# Side-chain changes in a minibinder against a Bacteroidota transposase

The target is a transposase from Bacteroidota, possibly a single domain of it. The site is a largely helical surface with adjoining loops, which an 84-residue minibinder approaches with its second and third helices and the loop between them.

Target sequence: MSLQKQGISLNKLRRYQLILELYHRHKTEDIADAVVLRKYIYPVYPISRTTLWTILTTPVNKELRELETQINQQQQLFS

Starting binder: MSRFERRLVEVLDELIEELKRRMETPRERRESKEIAKQFRFLRDIIEEGEEITRSPVYDAYRKLREQFPGFADIFDKLKEVVES

The two are predicted to dock like this:
Amino acid sequence: MSLQKQGISLNKLRRYQLILELYHRHKTEDIADAVVLRKYIYPVYPISRTTLWTILTTPVNKELRELETQINQQQQLFS
Amino acid sequence: MSRFERRLVEVLDELIEELKRRMETPRERRESKEIAKQFRFLRDIIEEGEEITRSPVYDAYRKLREQFPGFADIFDKLKEVVES
Repeated sequence: MSLQKQGISLNKLRRYQLILELYHRHKTEDIADAVVLRKYIYPVYPISRTTLWTILTTPVNKELRELETQINQQQQLFS
Repeated sequence: MSRFERRLVEVLDELIEELKRRMETPRERRESKEIAKQFRFLRDIIEEGEEITRSPVYDAYRKLREQFPGFADIFDKLKEVVES
């Protein structure tokens, strides 16, 4: 994966973390995910329902750890 | 609603009902409820008129199958819809 692509992926996953934090702050069993999106997420991050669903089905912390390991290995090769 | 979306809703409803029957242990109950919630959200997206294509559903299938390996058979049925 190129350095440019790694940077794009890292920024995307960090944004997903922020959205997940906001989601978990407001989500209860009594509130549907679409309501959480409309009331609490969309005013800050104007994303679609499909995008929220994609975020919720993504293992964001795992993917971040894998990407950070890859970046660290590449930096070790050039240091 | 597309033919893909109609078939997807049918399968999601079937899988949600199957998940209700997989709640024998605390882990199964917790995981089945989480998966069912994700399936209901997708179902509601389609019924509210937002277009969904095969690509995001396939990506979710891969990720969910990895996160919940004990439910691989459930997710493989979802994959069959994406590939039909």

All structures and binding outcomes here are computer predictions rather than measurements. Each step changes the parent, the best design up to that point.

## Leu42→Val

Next to the parent, the Leu42→Val variant is predicted to bind far worse. Leu42, in binder helix 2, rests against target Trp53, and with valine no reliable complex emerges. The shorter, β-branched side chain may fit the indole poorly and is less suited to a helix.

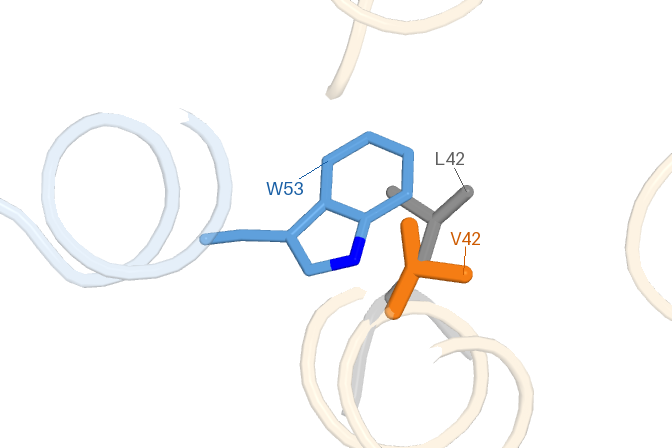
Leu42→Val beside target Trp53, with the old side chain gray, the new one orange and target residues blue. Throughout, dashed lines are the polar contacts of just the one model drawn; the description keeps to bonds found in a majority of the models.

## Ala60→Ile/Lys63→Glu

For Ala60→Ile/Lys63→Glu, computed affinity declines sharply, and the binder cannot be placed reliably. In helix 3, Ala60 lies against target Trp53 and Thr57, while Lys63 hydrogen-bonds to target Thr58 and touches Pro59. Crowding by isoleucine or charge reversal near target Glu63 could each be responsible.

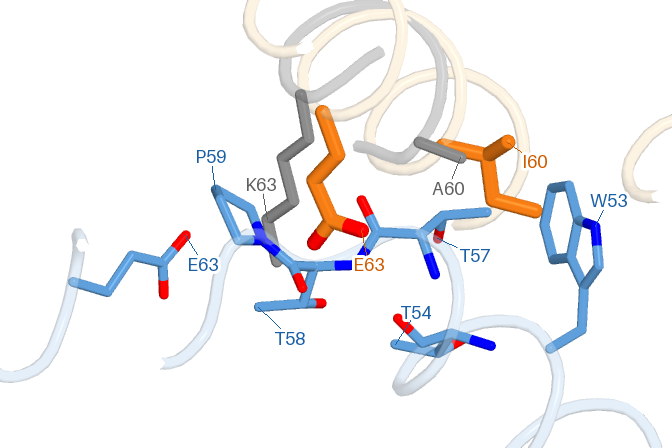
Ala60→Ile/Lys63→Glu laid onto the parent's pose, with target Trp53, Thr57, Thr58, Pro59 and Glu63.

## Leu42→Ala

After Leu42→Ala, the binder shows a predicted loss in affinity. Alanine still meets target Trp53, and binder Ile52 shifts from target Thr50 to that ring. A methyl group probably buries less of the indole than leucine does, though helix-friendly alanine costs less than valine.

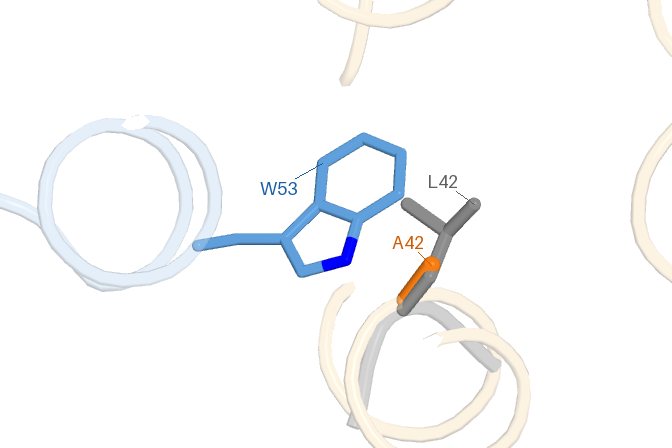
Leu42→Ala beside target Trp53.

## Phe41→Leu/Lys63→Gln

Swapping in Phe41→Leu/Lys63→Gln is expected to leave a much weaker binder, and the placement becomes uncertain. Phe41, in helix 2, nestles among target Asp33, Leu52, Trp53 and Leu56. Leucine offers less surface there and glutamine removes a charge from helix 3, but this step cannot separate their effects.

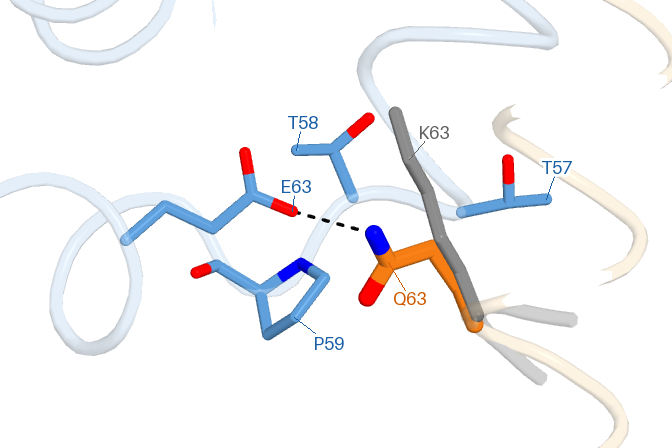
Lys63→Gln with target Thr57, Thr58, Pro59 and Glu63.

## Phe41→Asn

Phe41→Asn greatly reduces modelled binding, and no dependable complex forms. A small polar amide replaces the ring that covers target Leu52, Trp53 and Leu56, suggesting that this patch needs a large nonpolar partner.

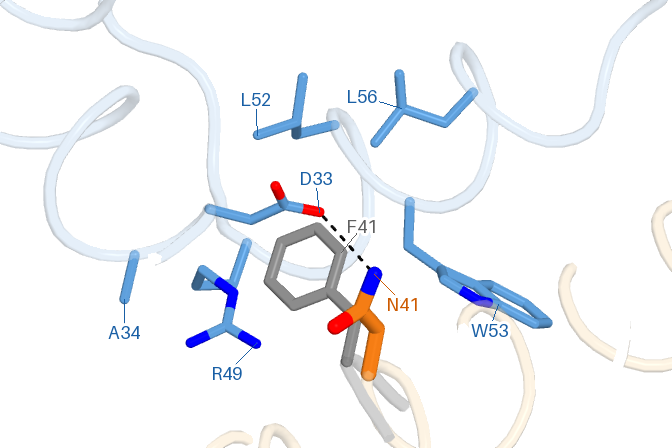
Phe41→Asn with target Asp33, Ala34, Arg49, Leu52, Trp53 and Leu56.

## Asp44→Glu

Against the target, Asp44→Glu is predicted to perform better than the parent. Asp44, in helix 2, has no lasting target contact, whereas glutamate just grazes target Ala34. So faint a contact explains little, and glutamate's greater helix preference may contribute. Glu44 is carried forward.

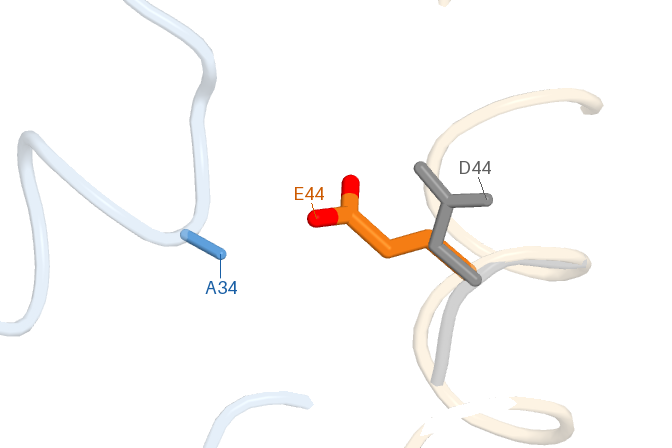
Asp44→Glu near target Ala34.

## Glu50→Asp/Glu51→Leu

Next to the new parent, Glu50→Asp/Glu51→Leu binds far worse in the model. From the binder's loop, Glu50 forms a salt bridge with target Arg49 and hydrogen-bonds to the backbone and side chain of target Thr50. Aspartate keeps the bridge but bonds to Thr50 only through its own backbone. Binder position 51 merely brushes Thr50 either way. Lost reach is a plausible cause, although leucine may share the blame.

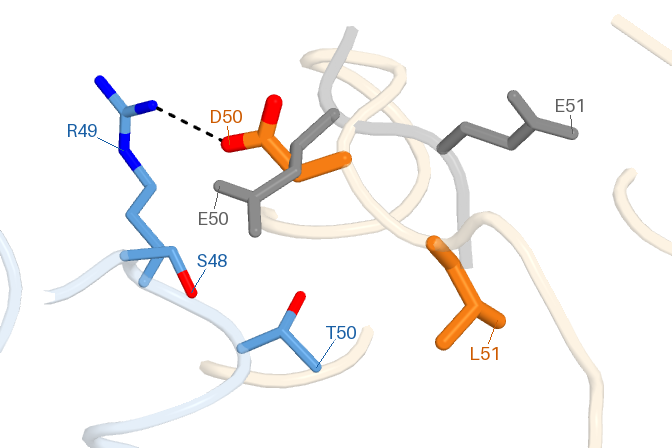
Glu50→Asp/Glu51→Leu with target Ser48, Arg49 and Thr50.

## Met23→Arg

For Met23→Arg, predicted affinity holds about steady. Neither side chain at this binder loop position stays in contact with the target, so the added charge has no evident partner. The parent keeps methionine.

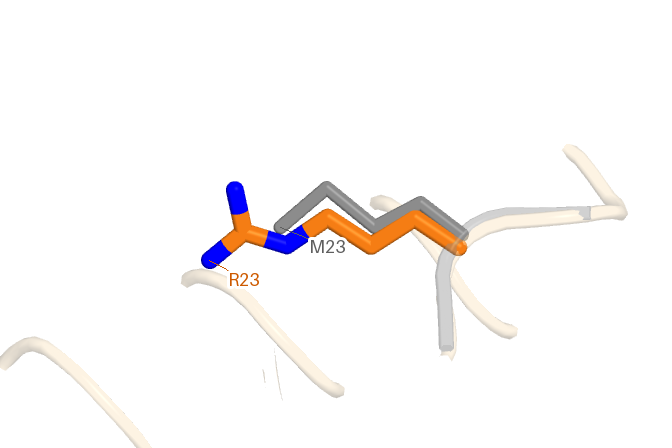
Met23→Arg, with no target residue close enough to be drawn.

## Glu48→Pro

After Glu48→Pro, the binder shows a large computed loss in affinity. Both residues only skim target Arg49 here, so direct contacts explain little. Proline may distort the end of helix 2, and it removes a negative charge near the arginine.

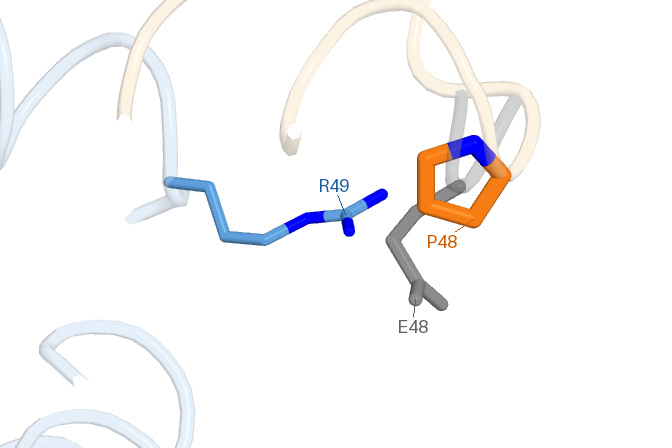
Glu48→Pro beside target Arg49.

## Leu42→Trp

Swapping in Leu42→Trp gives a far weaker predicted binder, with no trustworthy placement. The bulky ring probably cannot fit where leucine meets target Trp53. Together with the valine and alanine results, this points to a need for leucine's particular size and shape.

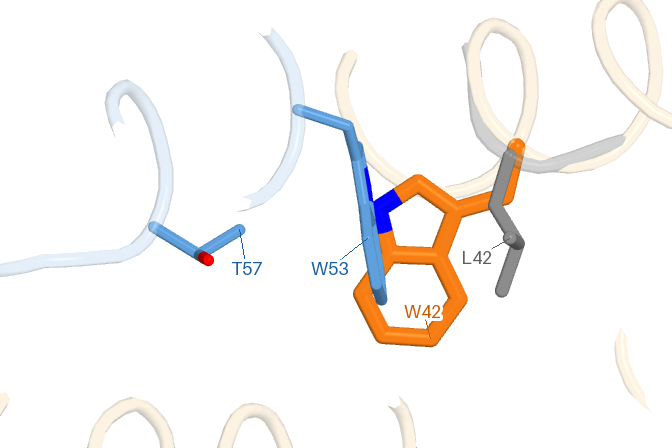
Leu42→Trp laid onto the parent's pose, with target Trp53 and Thr57.

## Glu51→His/Leu64→Thr

Glu51→His/Leu64→Thr reduces predicted binding substantially. Histidine gives up the loop's faint touch on target Thr50, while threonine in helix 3 still meets target Thr57, as leucine does. Nearby, binder Lys63 trades its hydrogen bond to target Thr58 for a salt bridge with target Glu63, and binder Gln67 loses its bond to the Thr57 backbone. Helix 3 may be reseated, though neither change is isolated.

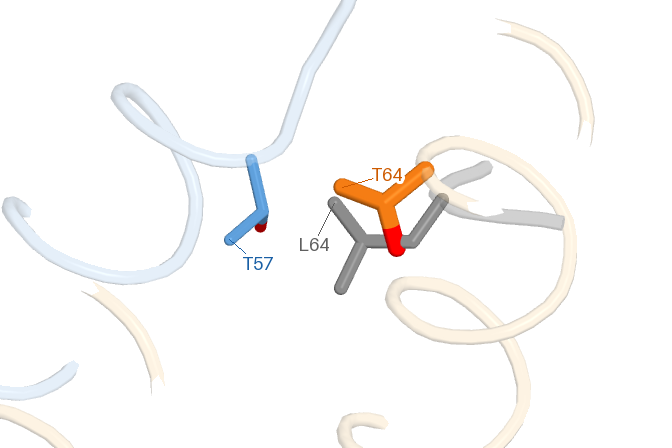
Leu64→Thr beside target Thr57.

## Lys63→Gln

Against the target, Lys63→Gln alone performs far worse than the parent in the prediction. Glutamine still touches target Pro59 and hydrogen-bonds to target Glu63, but no longer engages Thr58. Lysine's length and charge appear to suit this loop, and their removal could account for much of the loss with Phe41→Leu/Lys63→Gln.

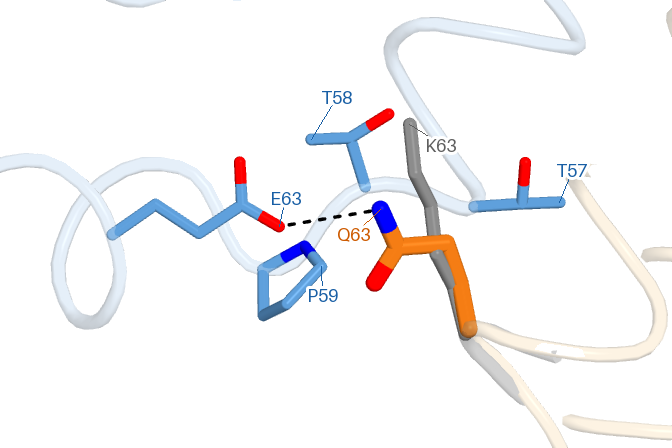
Lys63→Gln with target Thr57, Thr58, Pro59 and Glu63.

## Ile45→Asn/Gln67→Tyr

Next to the parent, Ile45→Asn/Gln67→Tyr is expected to bind far worse, and its position on the target is unresolved. Ile45, in helix 2, sits against target Arg49 and Trp53. Gln67, in helix 3, bonds to the target's Thr57 backbone and touches Pro59. Either new polarity beside the indole or a ring in place of the amide could be disruptive.

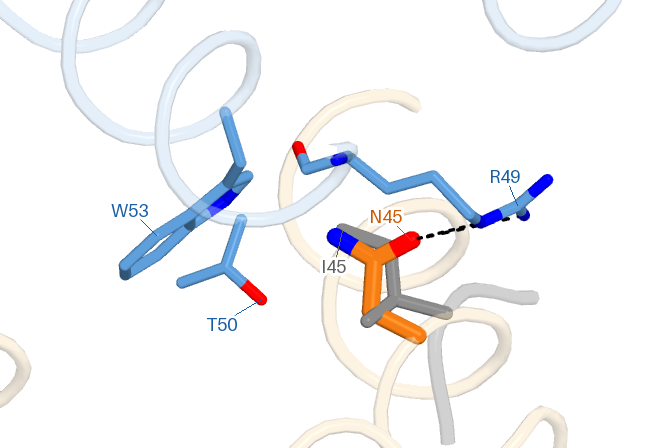
Ile45→Asn with target Arg49, Thr50 and Trp53.

## Gln38→Val

For Gln38→Val, modelled affinity declines. Valine preserves both the backbone hydrogen bond from helix 2 to target Trp53 and the contact with target Thr57, while binder Lys37 loses its bond to target Tyr23. The contacts at position 38 do not explain the decline, though β-branching may be unfavorable in this helix.

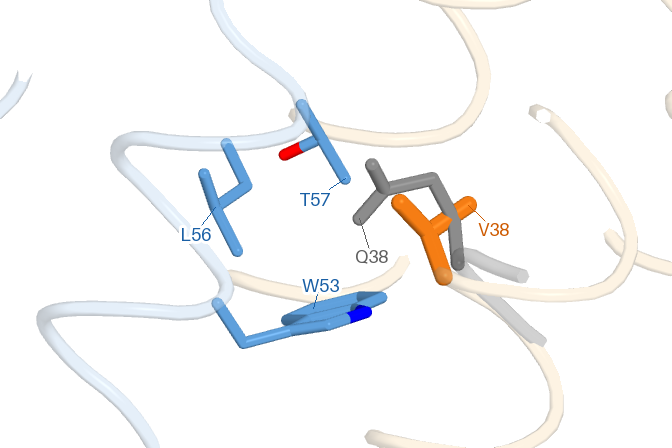
Gln38→Val with target Trp53, Leu56 and Thr57.

## Gln38→Leu/Pro56→Val

After Gln38→Leu/Pro56→Val, the binder shows a predicted gain in affinity. Leucine keeps glutamine's contacts and also reaches target Leu56. In helix 3, binder Pro56 touches target Thr50, whereas valine lies against Trp53. Binder Lys37 exchanges target Tyr23 for a salt bridge with Glu29, and binder Phe41 adds contact with target Arg49. Fuller nonpolar coverage probably helps, but neither change can be credited alone. Both are carried forward.

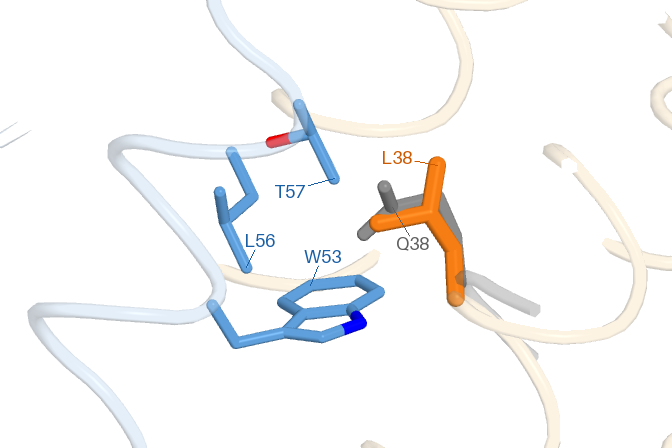
Gln38→Leu with target Trp53, Leu56 and Thr57.

## Ile52→Arg/Lys63→His

Swapping in Ile52→Arg/Lys63→His leaves a weaker binder by prediction. Ile52, in the binder's loop, rests on target Thr50, which arginine hardly reaches. Histidine, like glutamine earlier, touches target Pro59 and bonds to Glu63 while giving up Thr58. Binder Gln67 also slips off target Pro59. Either change may contribute.

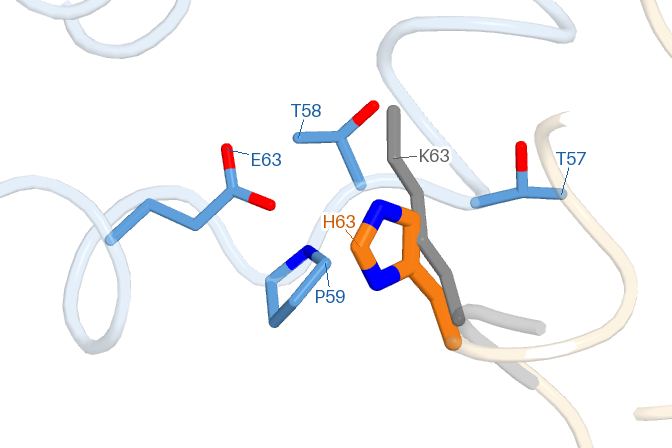
Lys63→His with target Thr57, Thr58, Pro59 and Glu63.

## Leu64→Asn

Leu64→Asn strongly reduces computed binding, and no convincing complex results. Leucine covers target Thr57 from helix 3, and a shorter polar side chain probably cannot replace that packing. The earlier loss with the Thr64 variant fits this reading.

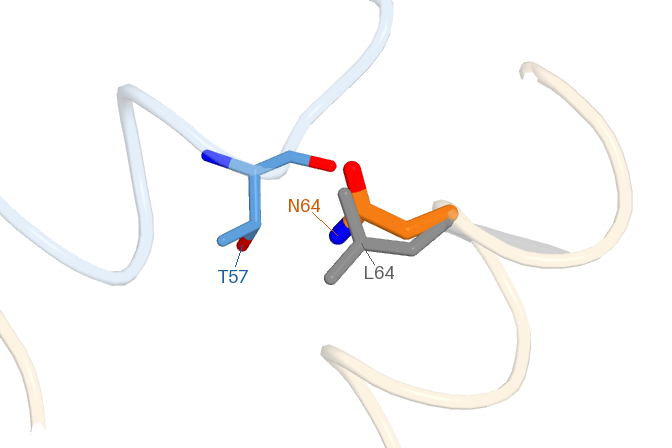
Leu64→Asn laid onto the parent's pose, with target Thr57.

## Glu66→Asp

Against the target, Glu66→Asp is predicted to perform on par with the parent. The shorter acid loses the salt bridge from helix 3 to target Lys62, so that pairing seems to add little. The parent keeps glutamate.

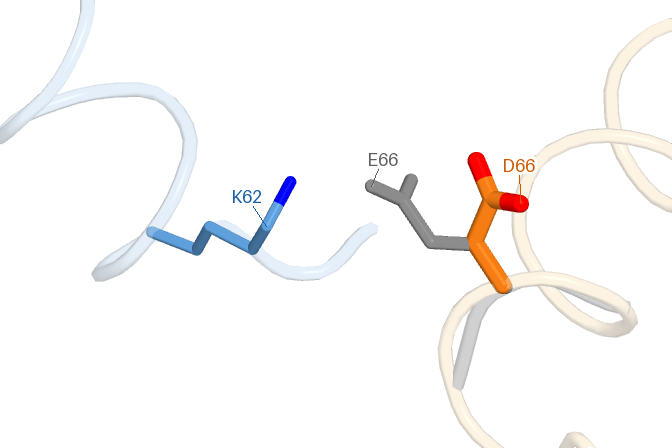
Glu66→Asp near target Lys62.

## The resulting design

The best design overall carries Gln38→Leu/Asp44→Glu/Pro56→Val. It is predicted to bind far better than the starting binder, with a confidently modelled interface.

Final binder: MSRFERRLVEVLDELIEELKRRMETPRERRESKEIAKLFRFLREIIEEGEEITRSVVYDAYRKLREQFPGFADIFDKLKEVVES

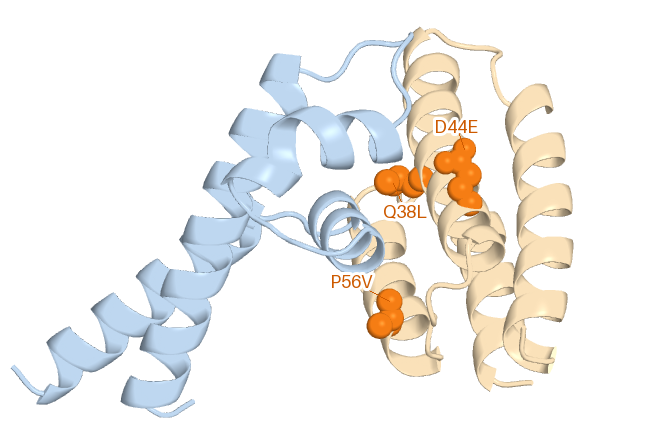
The whole final complex, with the target pale blue, the binder pale orange and the side chains that differ from the start as orange spheres.

## What the target wants from a binder

The predictions favor close nonpolar packing around target Trp53, Leu56 and Thr57. The clearest evidence supports binder Phe41 as a large hydrophobic anchor, Leu42 against the indole and Leu64 over the threonine. Binder Leu38, Ile45, Val56 and the small Ala60 complete this surface, with Ile52 on target Thr50, although these preferences rest on paired changes.

Around that core, the predictions favor long polar side chains. Binder Lys63 engages the target's Thr58–Pro59 loop, and glutamate is preferred to aspartate at binder position 44. Binder Glu48 and Glu50 pair with target Arg49, and binder Gln67 bonds to the target's Thr57 backbone, though Glu50 and Gln67 are never changed alone. Binder positions 23 and 66 tolerate the substitutions tried.

The changes to avoid in the binder, by these predictions, are small polar residues at 41 or 64, smaller or much larger residues at 42, valine at 38, proline at 48 and replacement of Lys63.